# Side-chain swaps in a minibinder for 8-oxo-dGTP diphosphatase

The target was 8-oxo-dGTP diphosphatase from Nitrospirota.

Target sequence: MASKFTSAIVRLFHDPAERRRLQGPIIEVAIAIIVRDGEILVTRRKEGVHLPGLWEFPGGKRDSGETIRACLLREVKEELGATVEIERLFWERSHDYADRTVILHAYFCRLLSGDLMPLASQELKWIRPDSLLSLPFPEANRPLLEKLAKELSRDSLEKKG

Starting binder: MSEKMEADVRHAMRYTLAMLAQGKVSEAQADAARKVLASEAEADGGDPDYVKRLFDRMKRESQ

Predicted structure:
Amino acid sequence: MASKFTSAIVRLFHDPAERRRLQGPIIEVAIAIIVRDGEILVTRRKEGVHLPGLWEFPGGKRDSGETIRACLLREVKEELGATVEIERLFWERSHDYADRTVILHAYFCRLLSGDLMPLASQELKWIRPDSLLSLPFPEANRPLLEKLAKELSRDSLEKKG
Amino acid sequence: MSEKMEADVRHAMRYTLAMLAQGKVSEAQADAARKVLASEAEADGGDPDYVKRLFDRMKRESQ
Repeated sequence: MASKFTSAIVRLFHDPAERRRLQGPIIEVAIAIIVRDGEILVTRRKEGVHLPGLWEFPGGKRDSGETIRACLLREVKEELGATVEIERLFWERSHDYADRTVILHAYFCRLLSGDLMPLASQELKWIRPDSLLSLPFPEANRPLLEKLAKELSRDSLEKKG
Repeated sequence: MSEKMEADVRHAMRYTLAMLAQGKVSEAQADAARKVLASEAEADGGDPDYVKRLFDRMKRESQ
């Protein structure tokens, strides 16, 4: 049987309450991978905010009391003025910072309606998957970008011929 | 610190470091485990500074 020491470590790694006591809050973030005509929508962060000028996907932090999927729909409407349909979960990964843990939930989405507006960003851009790695994203996004570029290139996104 | 306590602590450290090596926990989570093990040992009369030094040595040896 496991000692009290091993049991404490198992609790630490698997019990959110114990983890919060020792490492700080867990922040869940939803992002939308909106695909249209073989391209992906990306947004550029405004000057004067954390990580200014870097590129990211539309999305944001989950509020207390909402599901992660509801968060995604809310953030897309707030940031872009648009409505999307969530097609599937693509990527889920936690990343520890010094004072918090961030769990990223990335969903493939289809644009249903709305003229896209940069309501919370400096600019919007449609980009081909094979060009994603040429844009400066936060370092934590690199594994997601690599998987996304590989997946969408193989899938051909509605084929081209 | 008793021989039994040290053996139990070392086992928990190997578990932690294996999870770190497998990418199942982060460096920050491994550091939290280091502190938890020191605190649990101290509660039973162990030396928390010795536990921290032991963890650091084992981590270096595992890399």

All structures and effects described here were computed, and none was measured by experiment.

## Helix 1 and the target's strands

Round 1 swapped Q22S in the binder's helix 1 and gave a predicted gain. Q22 had held no steady target contact, whereas S22 hydrogen-bonded to the backbone of target S94, suggesting that a short hydroxyl side chain suited this strand. Binder K24 also reached that backbone, and binder R14 gained a salt bridge to target E28, though near the like charge of target R62. This variant became the parent sequence.

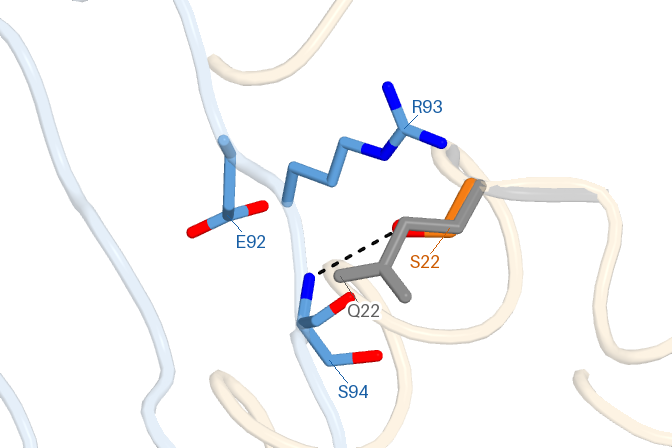
Q22S beside target E92, R93 and S94, with the old binder laid onto the new pose (old side chain gray, new one orange, target residues blue). The close-ups each come from a single predicted structure, whose polar contacts are dashed; the text counts only contacts that most of the models share.

In round 2, L17R left the modelled interaction about the same. Leucine had only grazed target E92, while arginine packed against it and formed a salt bridge. The new contacts did not explain the flat result, and the swap was not kept.

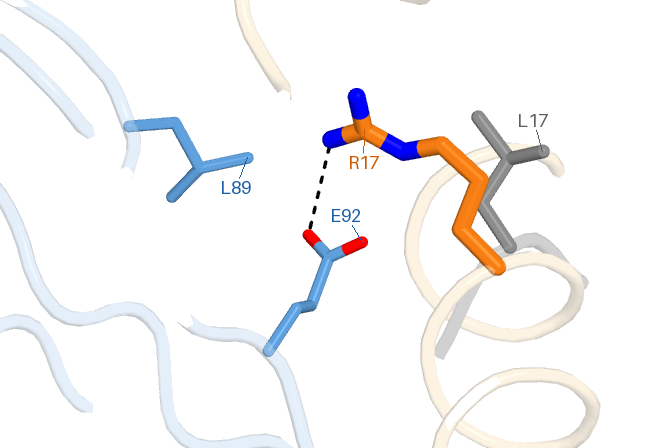
L17R with target L89 and E92.

Round 3 combined D8E, Y15L and K24M, for a large predicted loss. The variant had no reliable placement on the target and was dropped. In the parent sequence, D8 lay against target S3 and F5. Y15 packed against target I9, V10, I26 and I103 and hydrogen-bonded to H14, while loop residue K24 hydrogen-bonded to target S94 and formed a salt bridge with D96. Leucine and methionine could not supply those polar side-chain bonds, but no single swap could be blamed.

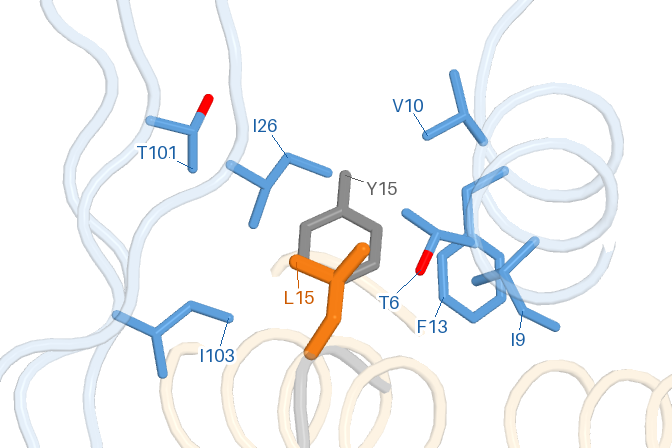
Y15L laid onto the earlier pose, near target I9, V10, I26 and I103.

With A12G, A18V and S22G in round 4, the binder underperformed badly in silico. No dependable pose emerged, and the parent sequence stayed. A12 had rested on target F5, A18 on target E92 and R93, and S22 had bonded to the target's S94 backbone. The glycines may have loosened the helix and removed these contacts, or branched valine may have crowded the strand.

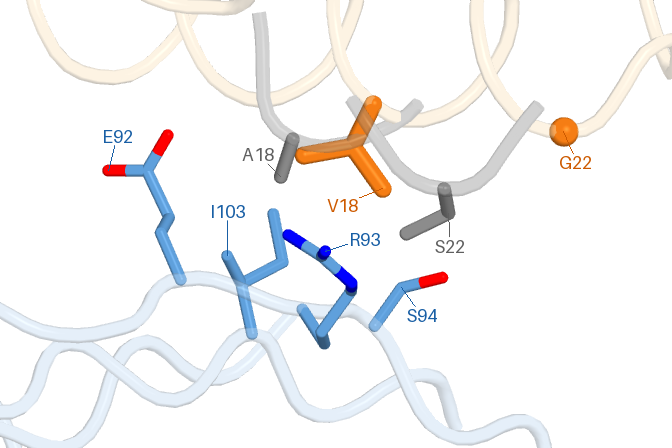
A18V and S22G with target E92, R93, S94 and I103.

Round 5 brought L17R, A21S and K59Y, and the modelled interaction got much stronger. R17 again packed against target E92 and formed a salt bridge. A21 had scarcely reached E92, but S21 hydrogen-bonded to its backbone and used its own backbone to bond to target R93. Position 59, in helix 3, had no steady target contact before or after.

Elsewhere, binder H11 gained a hydrogen bond to target T6, and binder A12 packed against T6. Binder R14 lost its packing on target E28, and binder K24 its bond to the target's S94 side chain. Since L17R alone had changed little, the gain apparently required at least one companion swap, with S21 the likelier candidate. All three were carried into the new parent sequence.

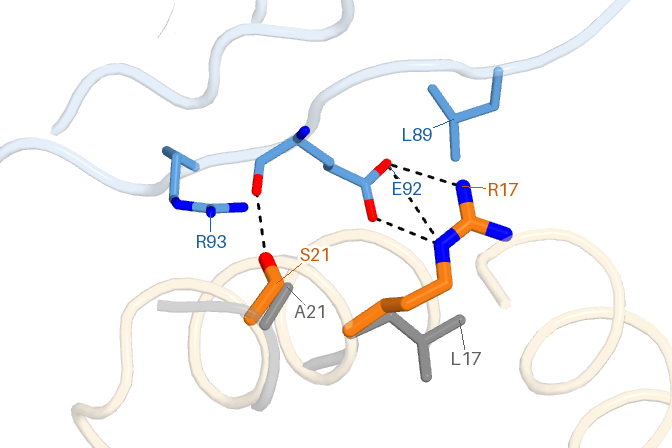
A21S and L17R beside target L89, E92 and R93.

## Helix 2 and the target's N-terminal helix

L37M, in round 6, made no appreciable difference in silico. L37 in helix 2 had packed against target F5 and I9. Methionine kept only I9, which binder A33 and V36 now also touched. These hydrophobic contacts may have offset the missing one, and the parent sequence retained leucine.

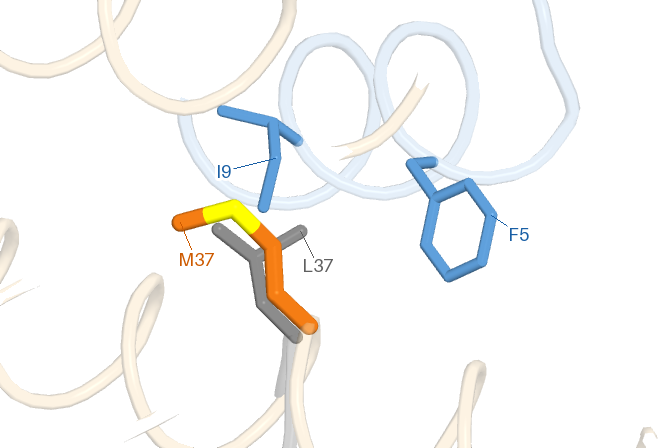
L37M with target F5 and I9.

Round 7 introduced Y15F, K24R and A33L and produced a steep predicted loss. The variant lacked a credible pose and was set aside. Phenylalanine kept the ring of Y15 but not the hydroxyl able to bond to target H14. Arginine kept the charge facing target D96 but changed its shape, and leucine added bulk where A33 had met target F13. Any of these could have contributed.

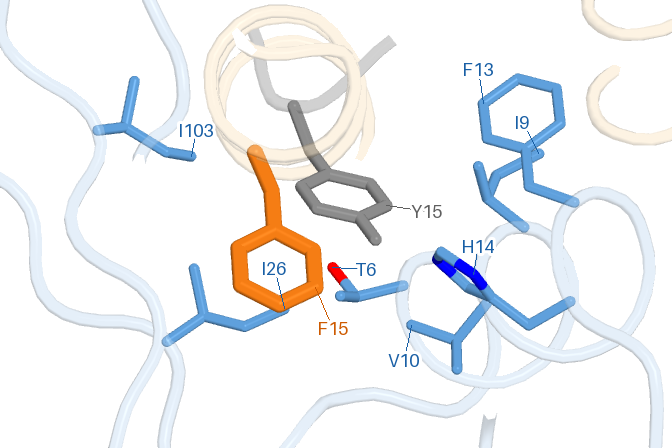
Y15F laid onto the earlier pose, among target I9, V10, H14, I26 and I103.

After M5Y in round 8, the modelled interaction became much weaker. Binder M5 had packed against target F5, and with tyrosine there the binder could not be placed reliably. A flexible methionine probably fitted against the target's ring in a way that a broad, rigid side chain could not. M5 was retained.

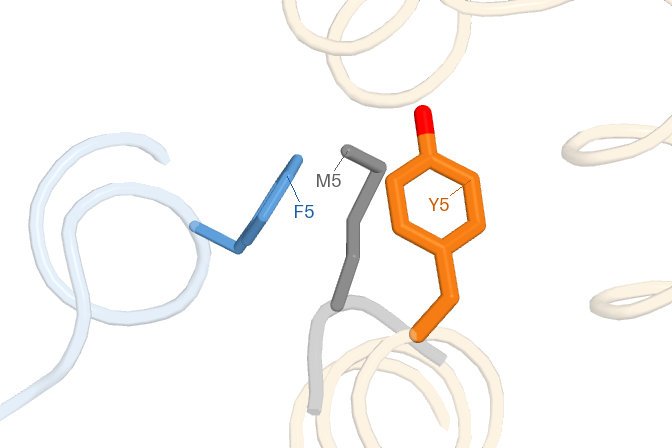
M5Y laid onto the earlier pose, next to target F5.

## Polar contacts across the binding face

The round 9 variant, with H11N, Y15M and S21D, underperformed by a wide margin in silico. Its pose was uncertain, and it was discarded. H11 had packed against target T6, I26 and E28 while hydrogen-bonding to T6 and E28, a combination the smaller asparagine might not have reproduced. Methionine removed the ring and hydroxyl of Y15, and aspartate replaced the backbone-bonding S21 with a negative charge near target E92. Their separate effects remained unknown.

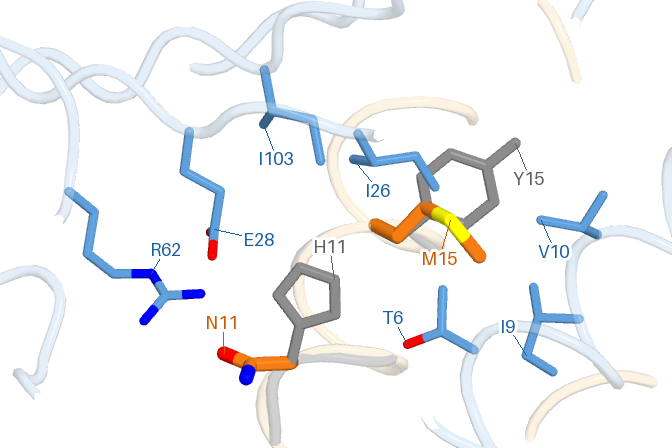
Y15M and H11N laid onto the earlier pose, near target T6, I9, I26, E28 and I103.

A large predicted loss followed R14Y, Y15H and D44S in round 10. No trustworthy pose was found, so the parent sequence stood. R14 had paired with target E28 and packed against I68 and H105, while D44 in helix 2 had paired with target K4. The swaps removed both binder charges and put a smaller, more polar ring into the largely hydrophobic site of Y15, all plausible costs.

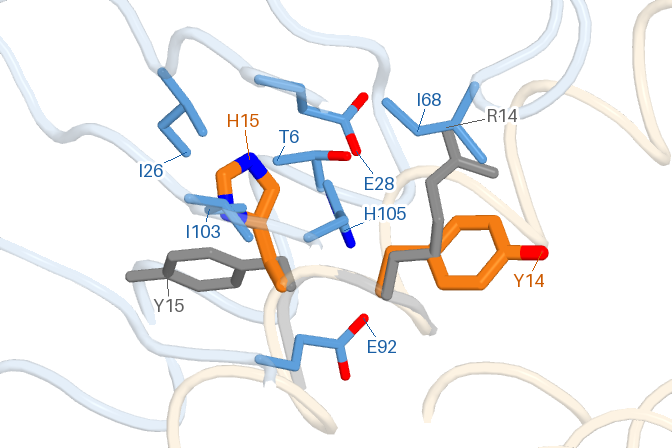
Y15H and R14Y laid onto the earlier pose, near target I26, E28, I68, I103 and H105.

Round 11 tried D8E, K24Q and L37I, which sharply weakened the modelled interaction. The variant had no settled pose and was not kept. Glutamate lengthened the side chain against target S3 and F5, glutamine removed the charge paired with target D96, and isoleucine altered the branching against target F5 and I9. Each swap was modest, and their effects could not be separated.

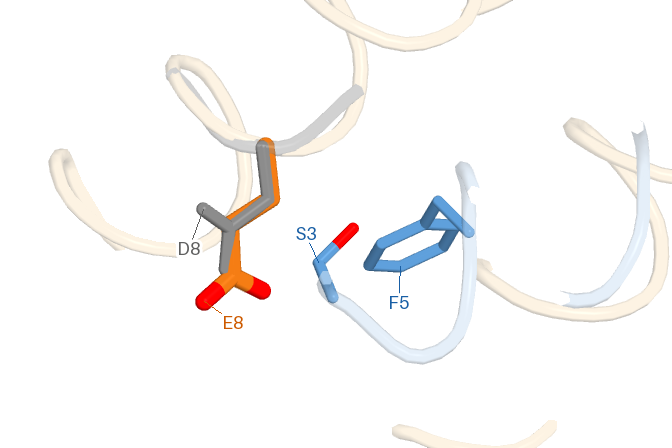
D8E laid onto the earlier pose, with target S3 and F5.

In round 12, Y15F, K24D and E40Q together underperformed heavily in silico. The binder could not be positioned with confidence, and the swaps were dropped. E40 had packed against target K4 and F5 and held K4 through a backbone hydrogen bond and a salt bridge. Glutamine removed that charge, D24 would have faced the like charge of target D96, and position 15 again lost its hydroxyl.

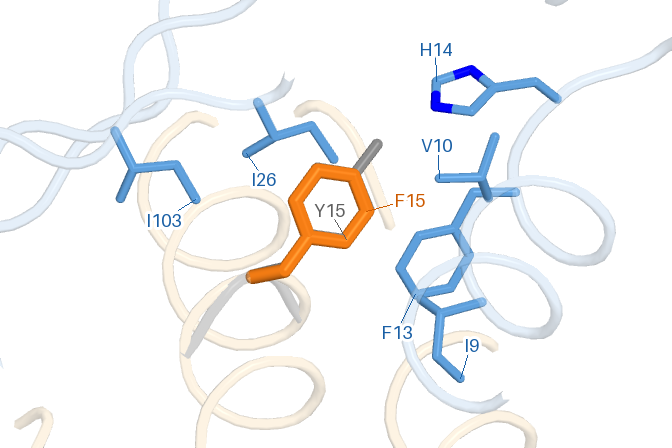
Y15F laid onto the earlier pose, near target I9, V10, F13, H14, I26 and I103.

## Helix 3, the loop and the strand edge

Round 13 made the single swap E61Q in helix 3, with a large predicted loss. Both glutamate and glutamine merely brushed target L89. Binder E40 gained packing on target A8, and binder A12 lost it on target T6, but these small shifts did not explain the result. E61 stayed.

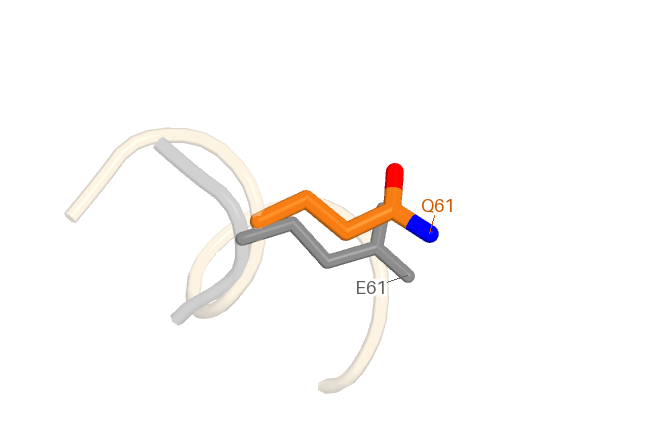
E61Q, with no target residue close enough to be drawn.

Reverting position 17 with R17L in round 14 made the modelled interaction far weaker. The packing and salt bridge with target E92 gave way to a glancing contact. Binder A18 also lost its packing on target E92, and binder A12 on target T6. Arginine therefore mattered here, although it had made little difference in round 2, suggesting that its value depended on S21, Y59 or both. It was retained.

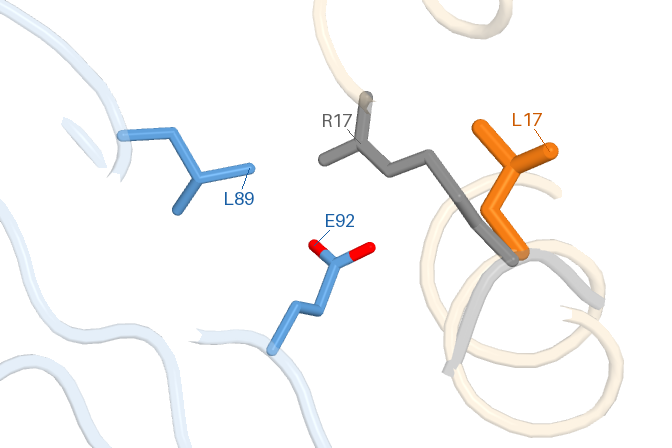
R17L with target L89 and E92.

K24L, in round 15, gave a severe predicted loss. Lysine had hydrogen-bonded to the backbone of target S94 and formed a salt bridge with D96, while the leucine variant had no reliable pose and was dropped. This isolated swap suggested that the loop relied on lysine's long, charged side chain. Methionine, arginine, glutamine and aspartate had also appeared in losing variants, though only alongside other swaps.

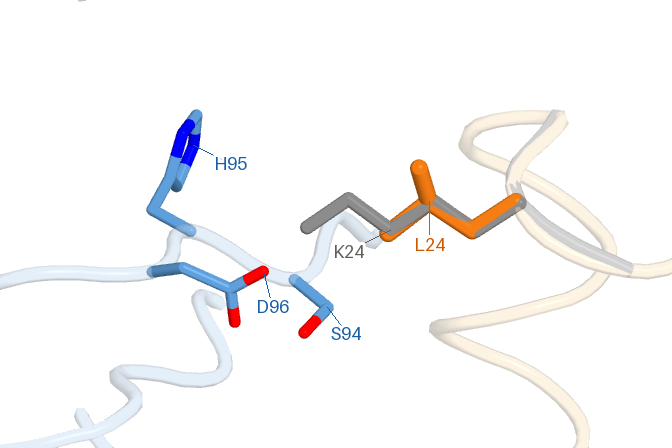
K24L laid onto the earlier pose, beside target S94, H95 and D96.

Round 16 combined R14G, R17Y and S62N, and the variant underperformed greatly in silico. It had no convincing pose and was not adopted. The swaps removed the arginines paired with target E28 and E92, along with the side chain that had packed against target I68 and H105. Binder S62 had only skimmed target L89, so the arginines seemed the likelier cause, though round 13 had shown that peripheral positions could matter.

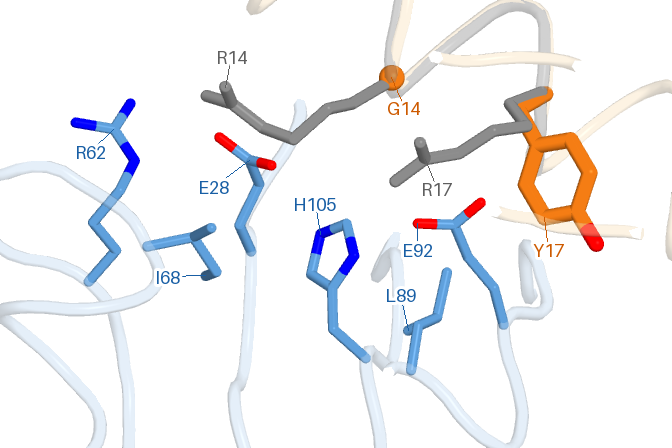
R14G and R17Y laid onto the earlier pose, near target E28, R62, I68, E92 and H105.

## What the target wanted from a binder

The best design was the round 5 variant, carrying L17R, A21S, Q22S and K59Y. It far outperformed the starting binder in silico and had a confidently predicted interface.

Final binder: MSEKMEADVRHAMRYTRAMLSSGKVSEAQADAARKVLASEAEADGGDPDYVKRLFDRMYRESQ

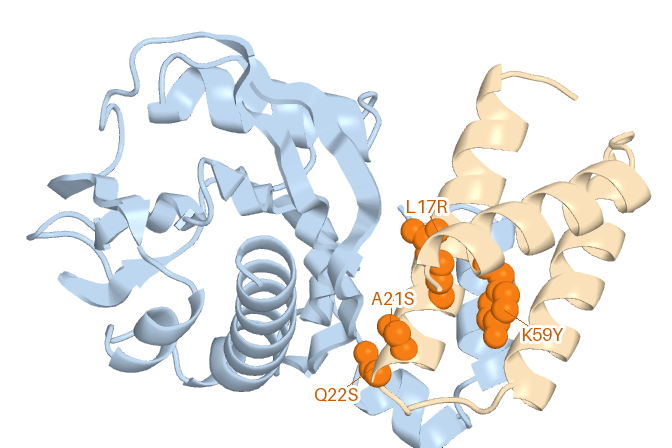
The final complex, with the target pale blue, the binder pale orange and side chains differing from the start as orange spheres.

Along the target's strands, the predictions favored small hydroxyl side chains at binder positions 21 and 22, bonding to the backbone of target E92 and S94. They also favored positive charges facing the target's acids: R14 at E28, R17 at E92 and K24 at D96. Single swaps supported S22, K24 and, in the final context, R17.

Against the target's N-terminal helix, the favored design placed M5 and L37 on target F5, A12 on F5 and T6, and A33 on F13, with methionine tolerated at binder position 37. Binder E40 and D44 supplied negative charge for target K4. Binder H11 and Y15 spanned the target's helix and strands with rings that both packed and hydrogen-bonded. Every variant replacing Y15 lost heavily, though none changed it alone.

The predictions argued against leucine at binder positions 17 and 24, tyrosine at 5 and, for unexplained reasons, glutamine at 61. Less directly, they disfavored glycines in helix 1 and removal of the paired charges.